The target is a tautomerase cis-CaaD-like domain-containing protein from Aspergillaceae, possibly a single domain of it: MSYPVYTTEEIGERNHIAIYIETVPDAAPQAIRGRLYHVVGTILMGMTYAPRDTPDPETIPGHVPGSKKKIATIAKDDLIRFEQECCEVVPPPTAQVTISGKRLDPSKPLYRCGGWIEDVKKMAFEKGIFKDEK

The starting binder is a nanobody: EVQLVESGGGVVQPGRSLRLSCAASGFTIRDYAMSWVRQAPGKGLEWIGDIYYGGRTYYNPSLKSLVTISRDDSTNTLYLQMNSLRAEDTAIYYCAKASGLFGEDIDLWGKGTLVTVSS

Backbone model:
């Protein structure tokens, strides 16, 4: 049994990006329908990996219309691998600015939720956990 | 005027509990991620925890058994409950507003409230 994998966005200054895996596709959209994978927090204090069960992201206030994009499928047996071998392995963004907003290392681009999601996606595809659509 | 004002600090004996308040004006706290941060004398900033627009909270793992963040949307006020206070909890406590529902930047700080834990 396989589940669809999506990226999805919530409104923010840079929009917030997450991975959503729809594990209960027959549930009503307002009921728990899948699991969301993302990091939350700030680049002042560092960000935290914060997965959660969720209704369909399209039903949640702040969802960016049209941003739910299917990117892969995942086998049911690979869900724990995705969490343990990808999400929990890629370090969340660290503290990168001072309290006044000055970069700790001006030569480096800031690493935020989008970067973490890209790194997790790449790892999941490399390990054969995320599979391309046919 | 957009501001955050912390209150409830003071001198408290070890082992007691304390509840700090952060009153927001000029914006609706429900629409933003909100944080509690502290700074002990001679140390850097220490993240305590965040609360997000759906009421979800995340805590510094070293503090999560000792603190609770909540908010009251009807009074536009953020709270920090601290239990079993120790001398090392002596610090200036700040509330902070992120830039949006999932803002990754802090764009408003309170002035802080001093908590001194002393026998």
């Amino acid at each position: 049994m396989s589940y669809p994998v999506y990226t999805t966005e919530e409104i923010g200054e840079r929009n917030h990006i997450a991975i959503y895996i729809e594990t209960v596709p027959d549930a009503a959209p307002q009921a728990i329908r899948g699991r969301l994978y993302h990091v939350v927090g700030t680049i002042l204090m560092g960000m935290t990996y914060a997965p959660r069960d969720t209704p369909d992201p399209e039903t949640i206030p702040g969802h960016v219309p049209g941003s739910k994009k299917k990117i892969a499928t995942i086998a049911k047996d690979d869900l724990i691998r995705f969490e343990q071998e990808c999400c929990e392995v890629v370090p969340p963004p660290t503290a990168q600015v001072t309290i006044s907003g000055k970069r700790l290392d001006p030569s480096k681009p800031l690493y935020r939720c989008g970067g973490w999601i890209e790194d997790v996606k790449k790892m999941a595809f490399e390990k054969g956990i995320f599979k391309d659509e046919k | 005027e957009v501001q955050l004002v912390e209150s409830g600090g003071g001198v408290v004996q070890p082992g007691r509990s304390l509840r700090l308040s952060c009153a927001a004006s000029g914006f609706t706290i429900r629409d933003y991620a909100m944080s509690w941060v502290r700074q002990a004398p001679g140390k850097g900033l220490e993240w305590i925890g965040d609360i997000y627009y759906g009421g979800r909270t995340y805590y510094n793992p070293s503090l999560k058994s000792l603190v609770t963040i909540s908010r009251d949307d009807s009074t536009n006020t953020l709270y920090l409950q601290m239990n079993s206070l120790r001398a090392e909890d002596t610090a200036i406590y700040y509330c902070a507003k992120a830039s949006g529902l999932f803002g990754e930047d802090i764009d408003l700080w309170g002035k802080g409230t001093l908590v001194t834990v002393s026998s």

The site is mostly loops. Target residues Val40 to Met47 form a largely nonpolar stretch that meets the nanobody's CDR2, CDR3 and framework. Nearby lie charged target residues, including Glu13, Arg14, Arg52 and Arg112.

Numbering is sequential along each chain, rather than by an antibody scheme, and all mutations are in the binder. Each trial modifies the incumbent, the best design so far. All structures and binding effects here come from computation, not measurement.

## Trial 1: Glu104Gln

In CDR3, Glu104 forms a salt bridge with target Arg112, packs against target Met47 and Cys113, and hydrogen-bonds to the latter's backbone. Replacing it with glutamine is predicted to be harmful. Gln104 finds new hydrogen bonds to the target backbone at Arg14, Asn15 and Gly41, but these apparently cannot make up for the lost charge pair.

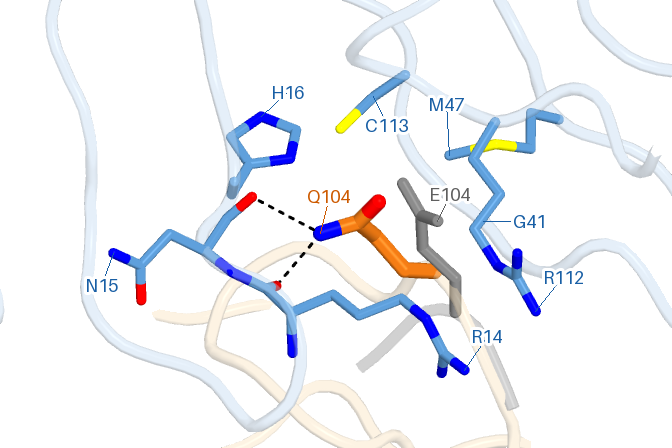
Glu104Gln, with the old side chain gray, the new one orange, and target residues including Arg112 and Cys113 blue. These views use one predicted model apiece and draw its polar contacts as dashes; the description keeps to bonds found in a majority of the models.

## Trial 2: Ser99Thr, Phe102Asn, Asp105Gln

Also in CDR3, Ser99 hydrogen-bonds to target Glu13, Phe102 rests on target Glu10, His16, His38 and Val40, and Asp105 pairs with target Arg112. The variant ranks far lower. It has no reliable pose, though losing both a ring and a charge is a plausible cause.

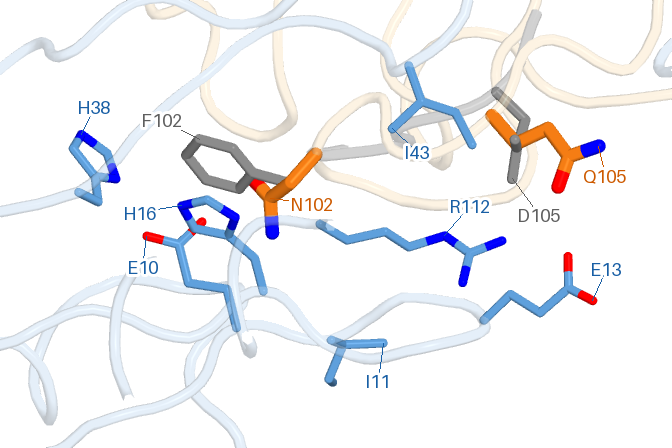
Phe102Asn and Asp105Gln near target His16, His38 and Arg112.

## Trial 3: Arg56Lys, Ser99Tyr, Asp105Asn

Arg56 of CDR2 lies against the like-charged target Arg52, while binder Ser99 and Asp105 engage target Glu13 and Arg112, respectively. Predicted binding is much weaker. The new contacts are uncertain; tyrosine may crowd the serine's space, and asparagine cannot form a salt bridge.

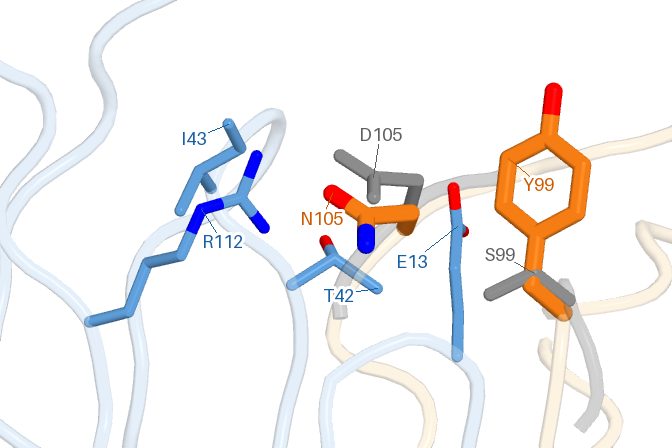
Asp105Asn and Ser99Tyr, laid onto the incumbent's pose, near target Glu13 and Arg112.

## Trial 4: Tyr52Gln, Tyr58Ile, Phe102Gln

All three original rings touch target Val40. In CDR2, Tyr52 also hydrogen-bonds to the backbone of target Gly41, and Tyr58 reaches target Ala50. By the score, the variant is far inferior. It cannot be placed confidently, perhaps because the aromatic cover around that valine is gone.

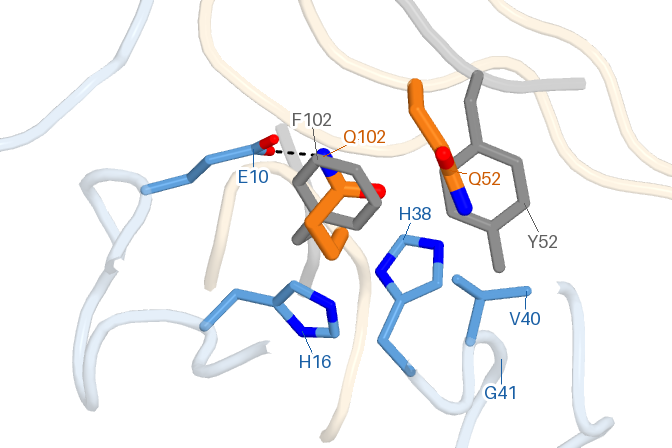
Phe102Gln and Tyr52Gln beside target His38, Val40 and Gly41.

## Trial 5: Glu104Asp

This mutation shortens the acid that reaches target Arg112, Met47 and Cys113. It is predicted to be harmless, with no clear gain, so the incumbent stays. Asp104 loses target Met47 and Cys113 but forms salt bridges with both target Arg112 and Arg14. Set beside glutamine, this suggests that charge matters more than length.

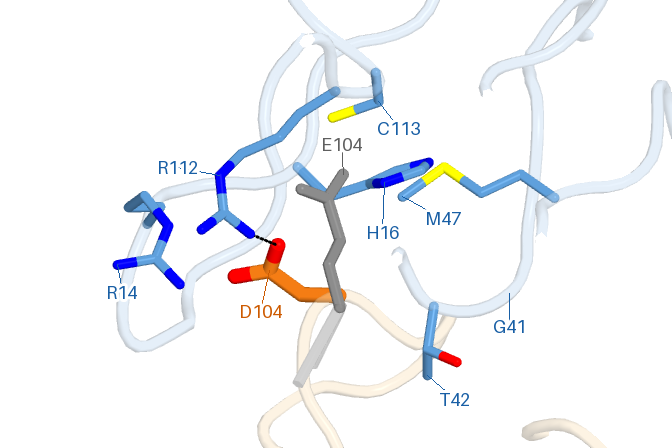
Glu104Asp among target Arg14, Met47, Arg112 and Cys113.

## Trial 6: Leu101Tyr, Phe102Val, Glu104Arg

Binder Leu101 only grazes target Ile11, whereas binder Phe102 covers target His16 and His38, and binder Glu104 pairs with target Arg112. The combination is predicted to be very harmful. No dependable pose emerges. Repulsion between arginines and the missing ring could each contribute.

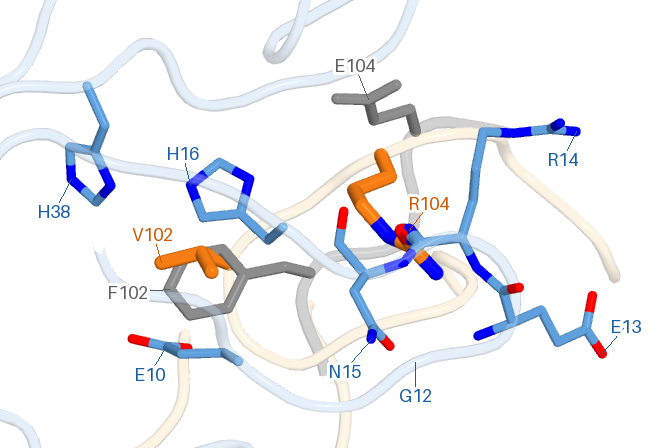
Glu104Arg and Phe102Val near target Glu10, Arg14 and His16.

## Trial 7: Tyr53Arg, Tyr58Val, Phe102Leu

Tyr53 of CDR2 contacts target Ile60, and binder Tyr58 and Phe102 share target Val40. This variant ranks far below the incumbent. Its placement is unresolved, but smaller aliphatic groups may be poor substitutes for broad, flat rings.

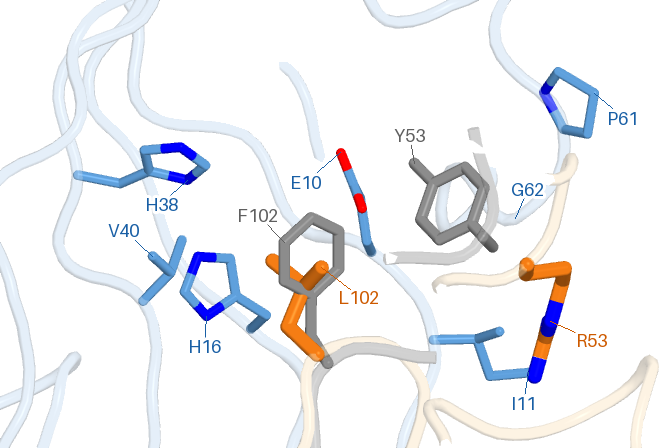
Phe102Leu and Tyr53Arg with target His16, Val40 and Pro61.

## Trial 8: Glu104Arg, Asp105Pro, Ile106Val

Both original acids pair with target Arg112, and binder Ile106 leans on target Thr42. The variant is predicted to bind far more weakly. Its geometry is uncertain, but neither replacement for the acids can pair with arginine, and proline may distort CDR3.

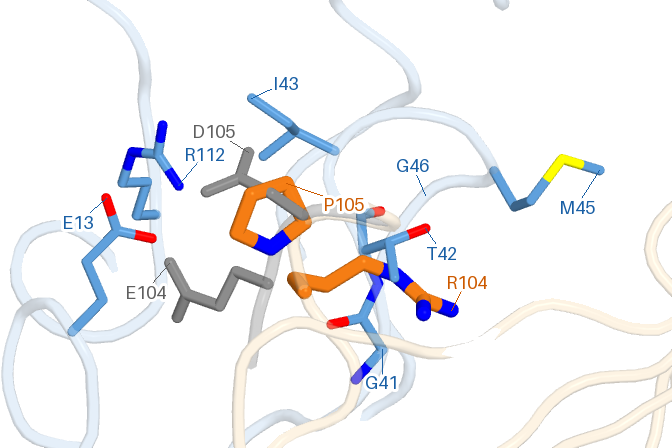
Glu104Arg and Asp105Pro, laid onto the incumbent's pose, near target Ile43 and Arg112.

## Trial 9: Tyr52Trp, Arg56Asp, Leu101Trp

Binder Tyr52 contacts target Val40 and Gly41, binder Arg56 adjoins target Arg52, and binder Leu101 brushes target Ile11. The result is inferior by the score, with no trustworthy pose. Aspartate should relieve the charge repulsion, but the bulky tryptophans may cost more than that gains.

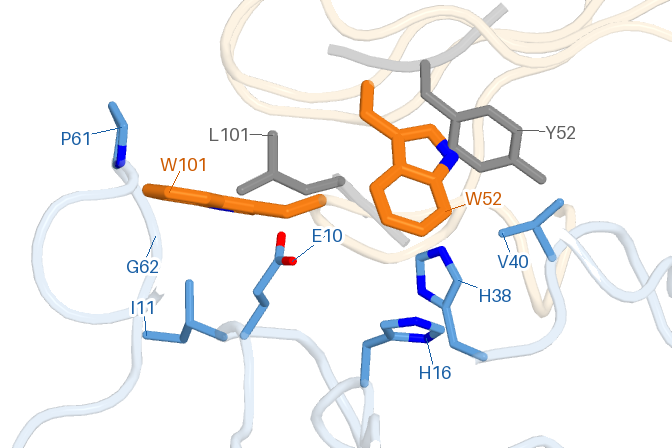
Tyr52Trp and Leu101Trp near target Ile11, Val40 and Pro61.

## Trial 10: Tyr53Ala, Ser99Lys, Phe102Gln

The original residues meet, in order, target Ile60, target Glu13 and the patch around target His16. The variant ranks lower. Its pose shifts: binder Lys99 lies against target Glu13, Ala53 has no steady partner, and Gln102 only skims the target. Binder Glu104 also loses its backbone hydrogen bond to target Ile43, so reduced packing may unsettle neighboring contacts.

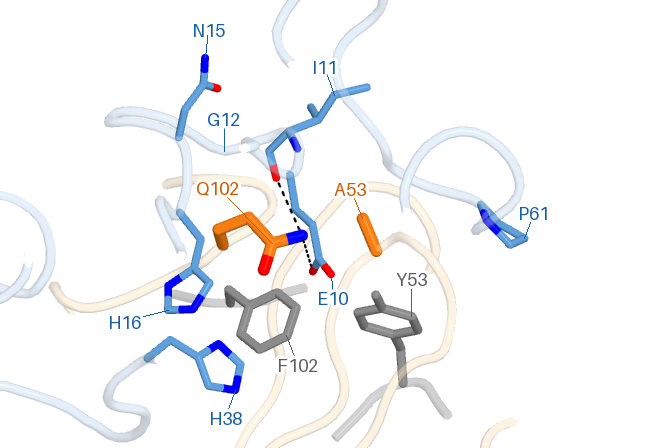
Phe102Gln and Tyr53Ala with target Asn15, His16 and Pro61.

## Trial 11: Glu104Tyr

A ring replaces the acid lying against target Met47, Arg112 and Cys113. This single mutation is predicted to be severely harmful. No convincing pose remains. Tyrosine removes the charge, as glutamine does, and its bulk probably adds a further penalty.

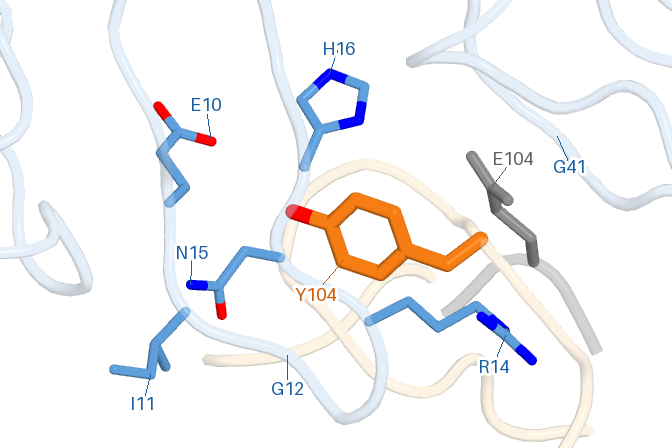
Glu104Tyr near target Arg14, Asn15 and His16.

## Trial 12: Asp105Ile

Binder Asp105 pairs with target Arg112 but also sits near the like-charged target Glu13. With isoleucine, predicted binding weakens. The new contacts are unclear, though the result suggests that the salt bridge outweighs the repulsion.

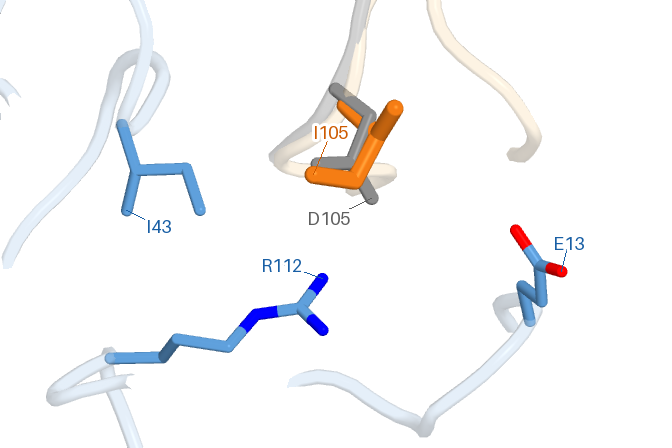
Asp105Ile beside target Glu13, Ile43 and Arg112.

## Trial 13: Phe102Gln

Here only the ring covering target Glu10, His16, His38 and Val40 changes. The variant ranks lower and lacks a reliable pose. This isolates a cost at position 102, probably because a flexible amide cannot supply the same packing surface.

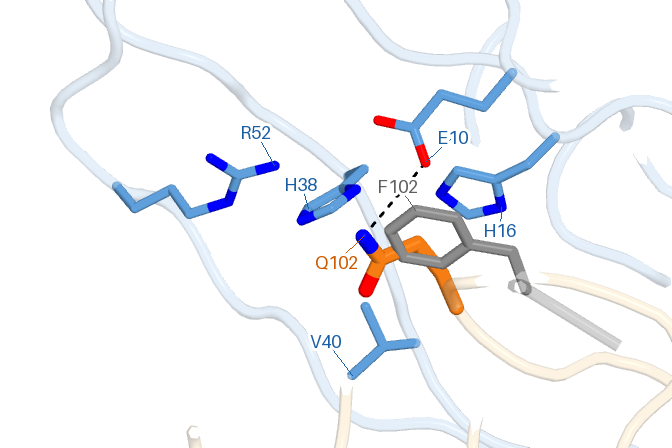
Phe102Gln with target Glu10, His16, His38 and Val40.

## Trial 14: Asp105Tyr

Tyrosine replaces the acid near target Glu13 and Arg112. By the score it is inferior, and its placement is uncertain. Aliphatic and aromatic replacements both fall short here, which points to the missing charge, although both also add bulk.

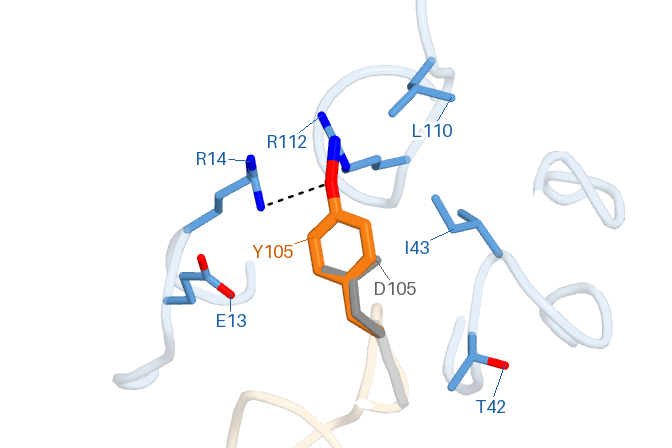
Asp105Tyr near target Glu13, Arg14 and Arg112.

## Trial 15: Tyr52Arg, Tyr58His, Ile106Pro

The two CDR2 tyrosines rest on target Val40, and binder Ile106 touches target Thr42. Much weaker binding is predicted. Without a dependable pose, lost nonpolar packing and a proline-strained loop both remain possible causes.

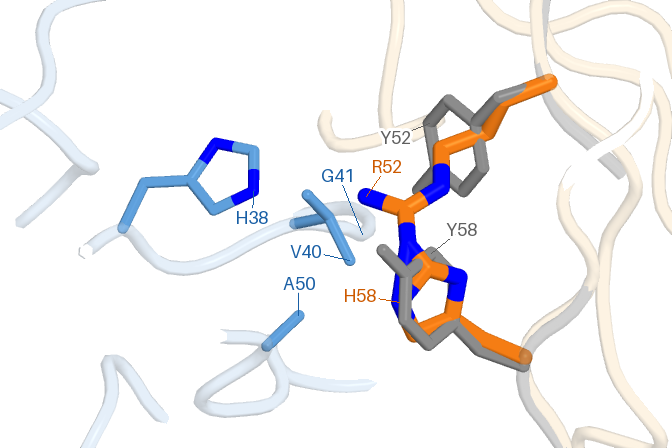
Tyr58His and Tyr52Arg, laid onto the incumbent's pose, near target Val40 and Ala50.

## Trial 16: Ala98His, Phe102Tyr, Glu104Asp

In CDR3, Ala98 has no steady target contact, Phe102 covers the patch around target His16, and Glu104 engages target Arg112 and Cys113. The variant ranks higher and becomes the incumbent, carrying all three mutations forward.

Binder His98 now packs against target Thr42. Tyr102 keeps the ring's contacts and adds a hydrogen bond to target Arg52, while Asp104 keeps the salt bridge but loses target Cys113. Since Glu104Asp alone is about neutral, the gain probably comes from one or both of the other mutations.

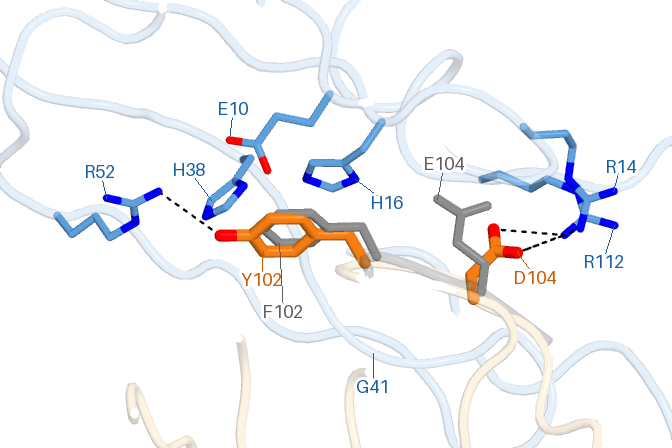
Glu104Asp and Phe102Tyr with target His16, Arg52 and Arg112.

## Trial 17: Asp104Glu

The incumbent's Asp104 contacts target Ile43, Met47 and Arg112. With glutamate restored, the design is predicted to bind more tightly and becomes the incumbent. The longer side chain regains its packing on target Cys113 and the hydrogen bond to that residue's backbone. This reach plausibly helps, but the two acids rank alike in trial 5, so the benefit seems to depend on the surrounding loop.

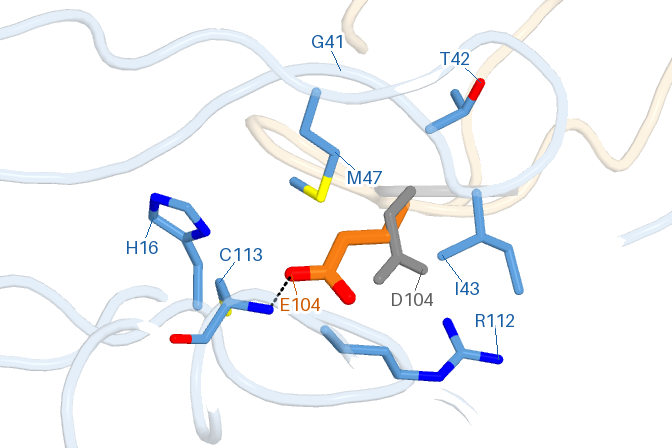
Asp104Glu beside target Met47, Arg112 and Cys113.

## Trial 18: His98Asn, Leu101Gly, Asp105Glu

Binder His98 rests on target Thr42, binder Leu101 lightly touches target Glu10, Pro61 and Gly62, and binder Asp105 now pairs with target Arg14 and Arg112. The variant ranks far lower, and the incumbent stands.

Asn98 scarcely reaches the threonine, and Glu105 contacts target Ile43 but keeps only the bridge to target Arg112. Although binder Tyr58 gains hydrogen bonds, binder Tyr102 loses target His38, Val40 and Arg52. Glycine may loosen the loop that positions this ring, but the mutations cannot be judged separately.

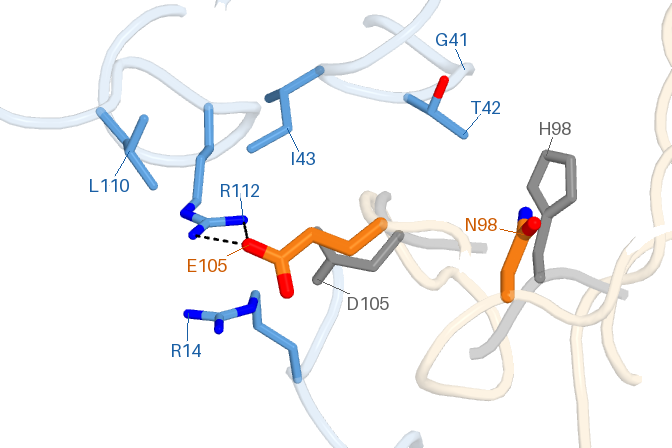
Asp105Glu and His98Asn near target Arg14, Thr42 and Arg112.

## The final design and the target's preferences

The best design comes from trial 17 and carries Ala98His and Phe102Tyr. It ranks far above the start, and its predicted interface is moderately confident.

Its sequence is: EVQLVESGGGVVQPGRSLRLSCAASGFTIRDYAMSWVRQAPGKGLEWIGDIYYGGRTYYNPSLKSLVTISRDDSTNTLYLQMNSLRAEDTAIYYCAKHSGLYGEDIDLWGKGTLVTVSS

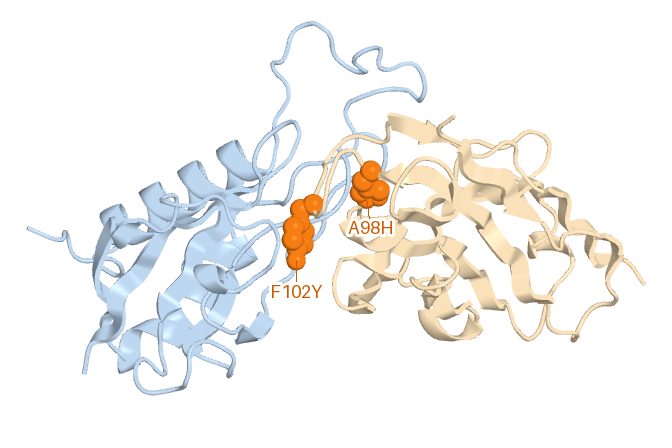
The final complex, with the target pale blue, the binder pale orange, and the Ala98His and Phe102Tyr side chains as orange spheres.

The predictions favor acids at binder positions 104 and 105, facing target Arg112: glutamate at 104, long enough to reach target Cys113, and aspartate at 105. They also favor a ring at 102 over target His16, His38 and Val40. Tyrosine there reaches target Arg52, and histidine at 98 meets target Thr42, though their benefit is seen only as a pair.

In the model, binder Tyr52 and Tyr58 cover target Val40, and binder Ile106 meets target Thr42. Framework Leu45, Trp47 and Trp109 cover the nonpolar target residues Leu44, Met45 and Ile99. Keeping these side chains is consistent with the predictions, but none is tested alone. The changes to avoid, by the same predictions, are neutralizing either acid, putting a bulky residue at 104 and removing the ring at 102. Charge reversal at 104 and prolines at 105 or 106 also look unfavorable, though they appear only in combinations.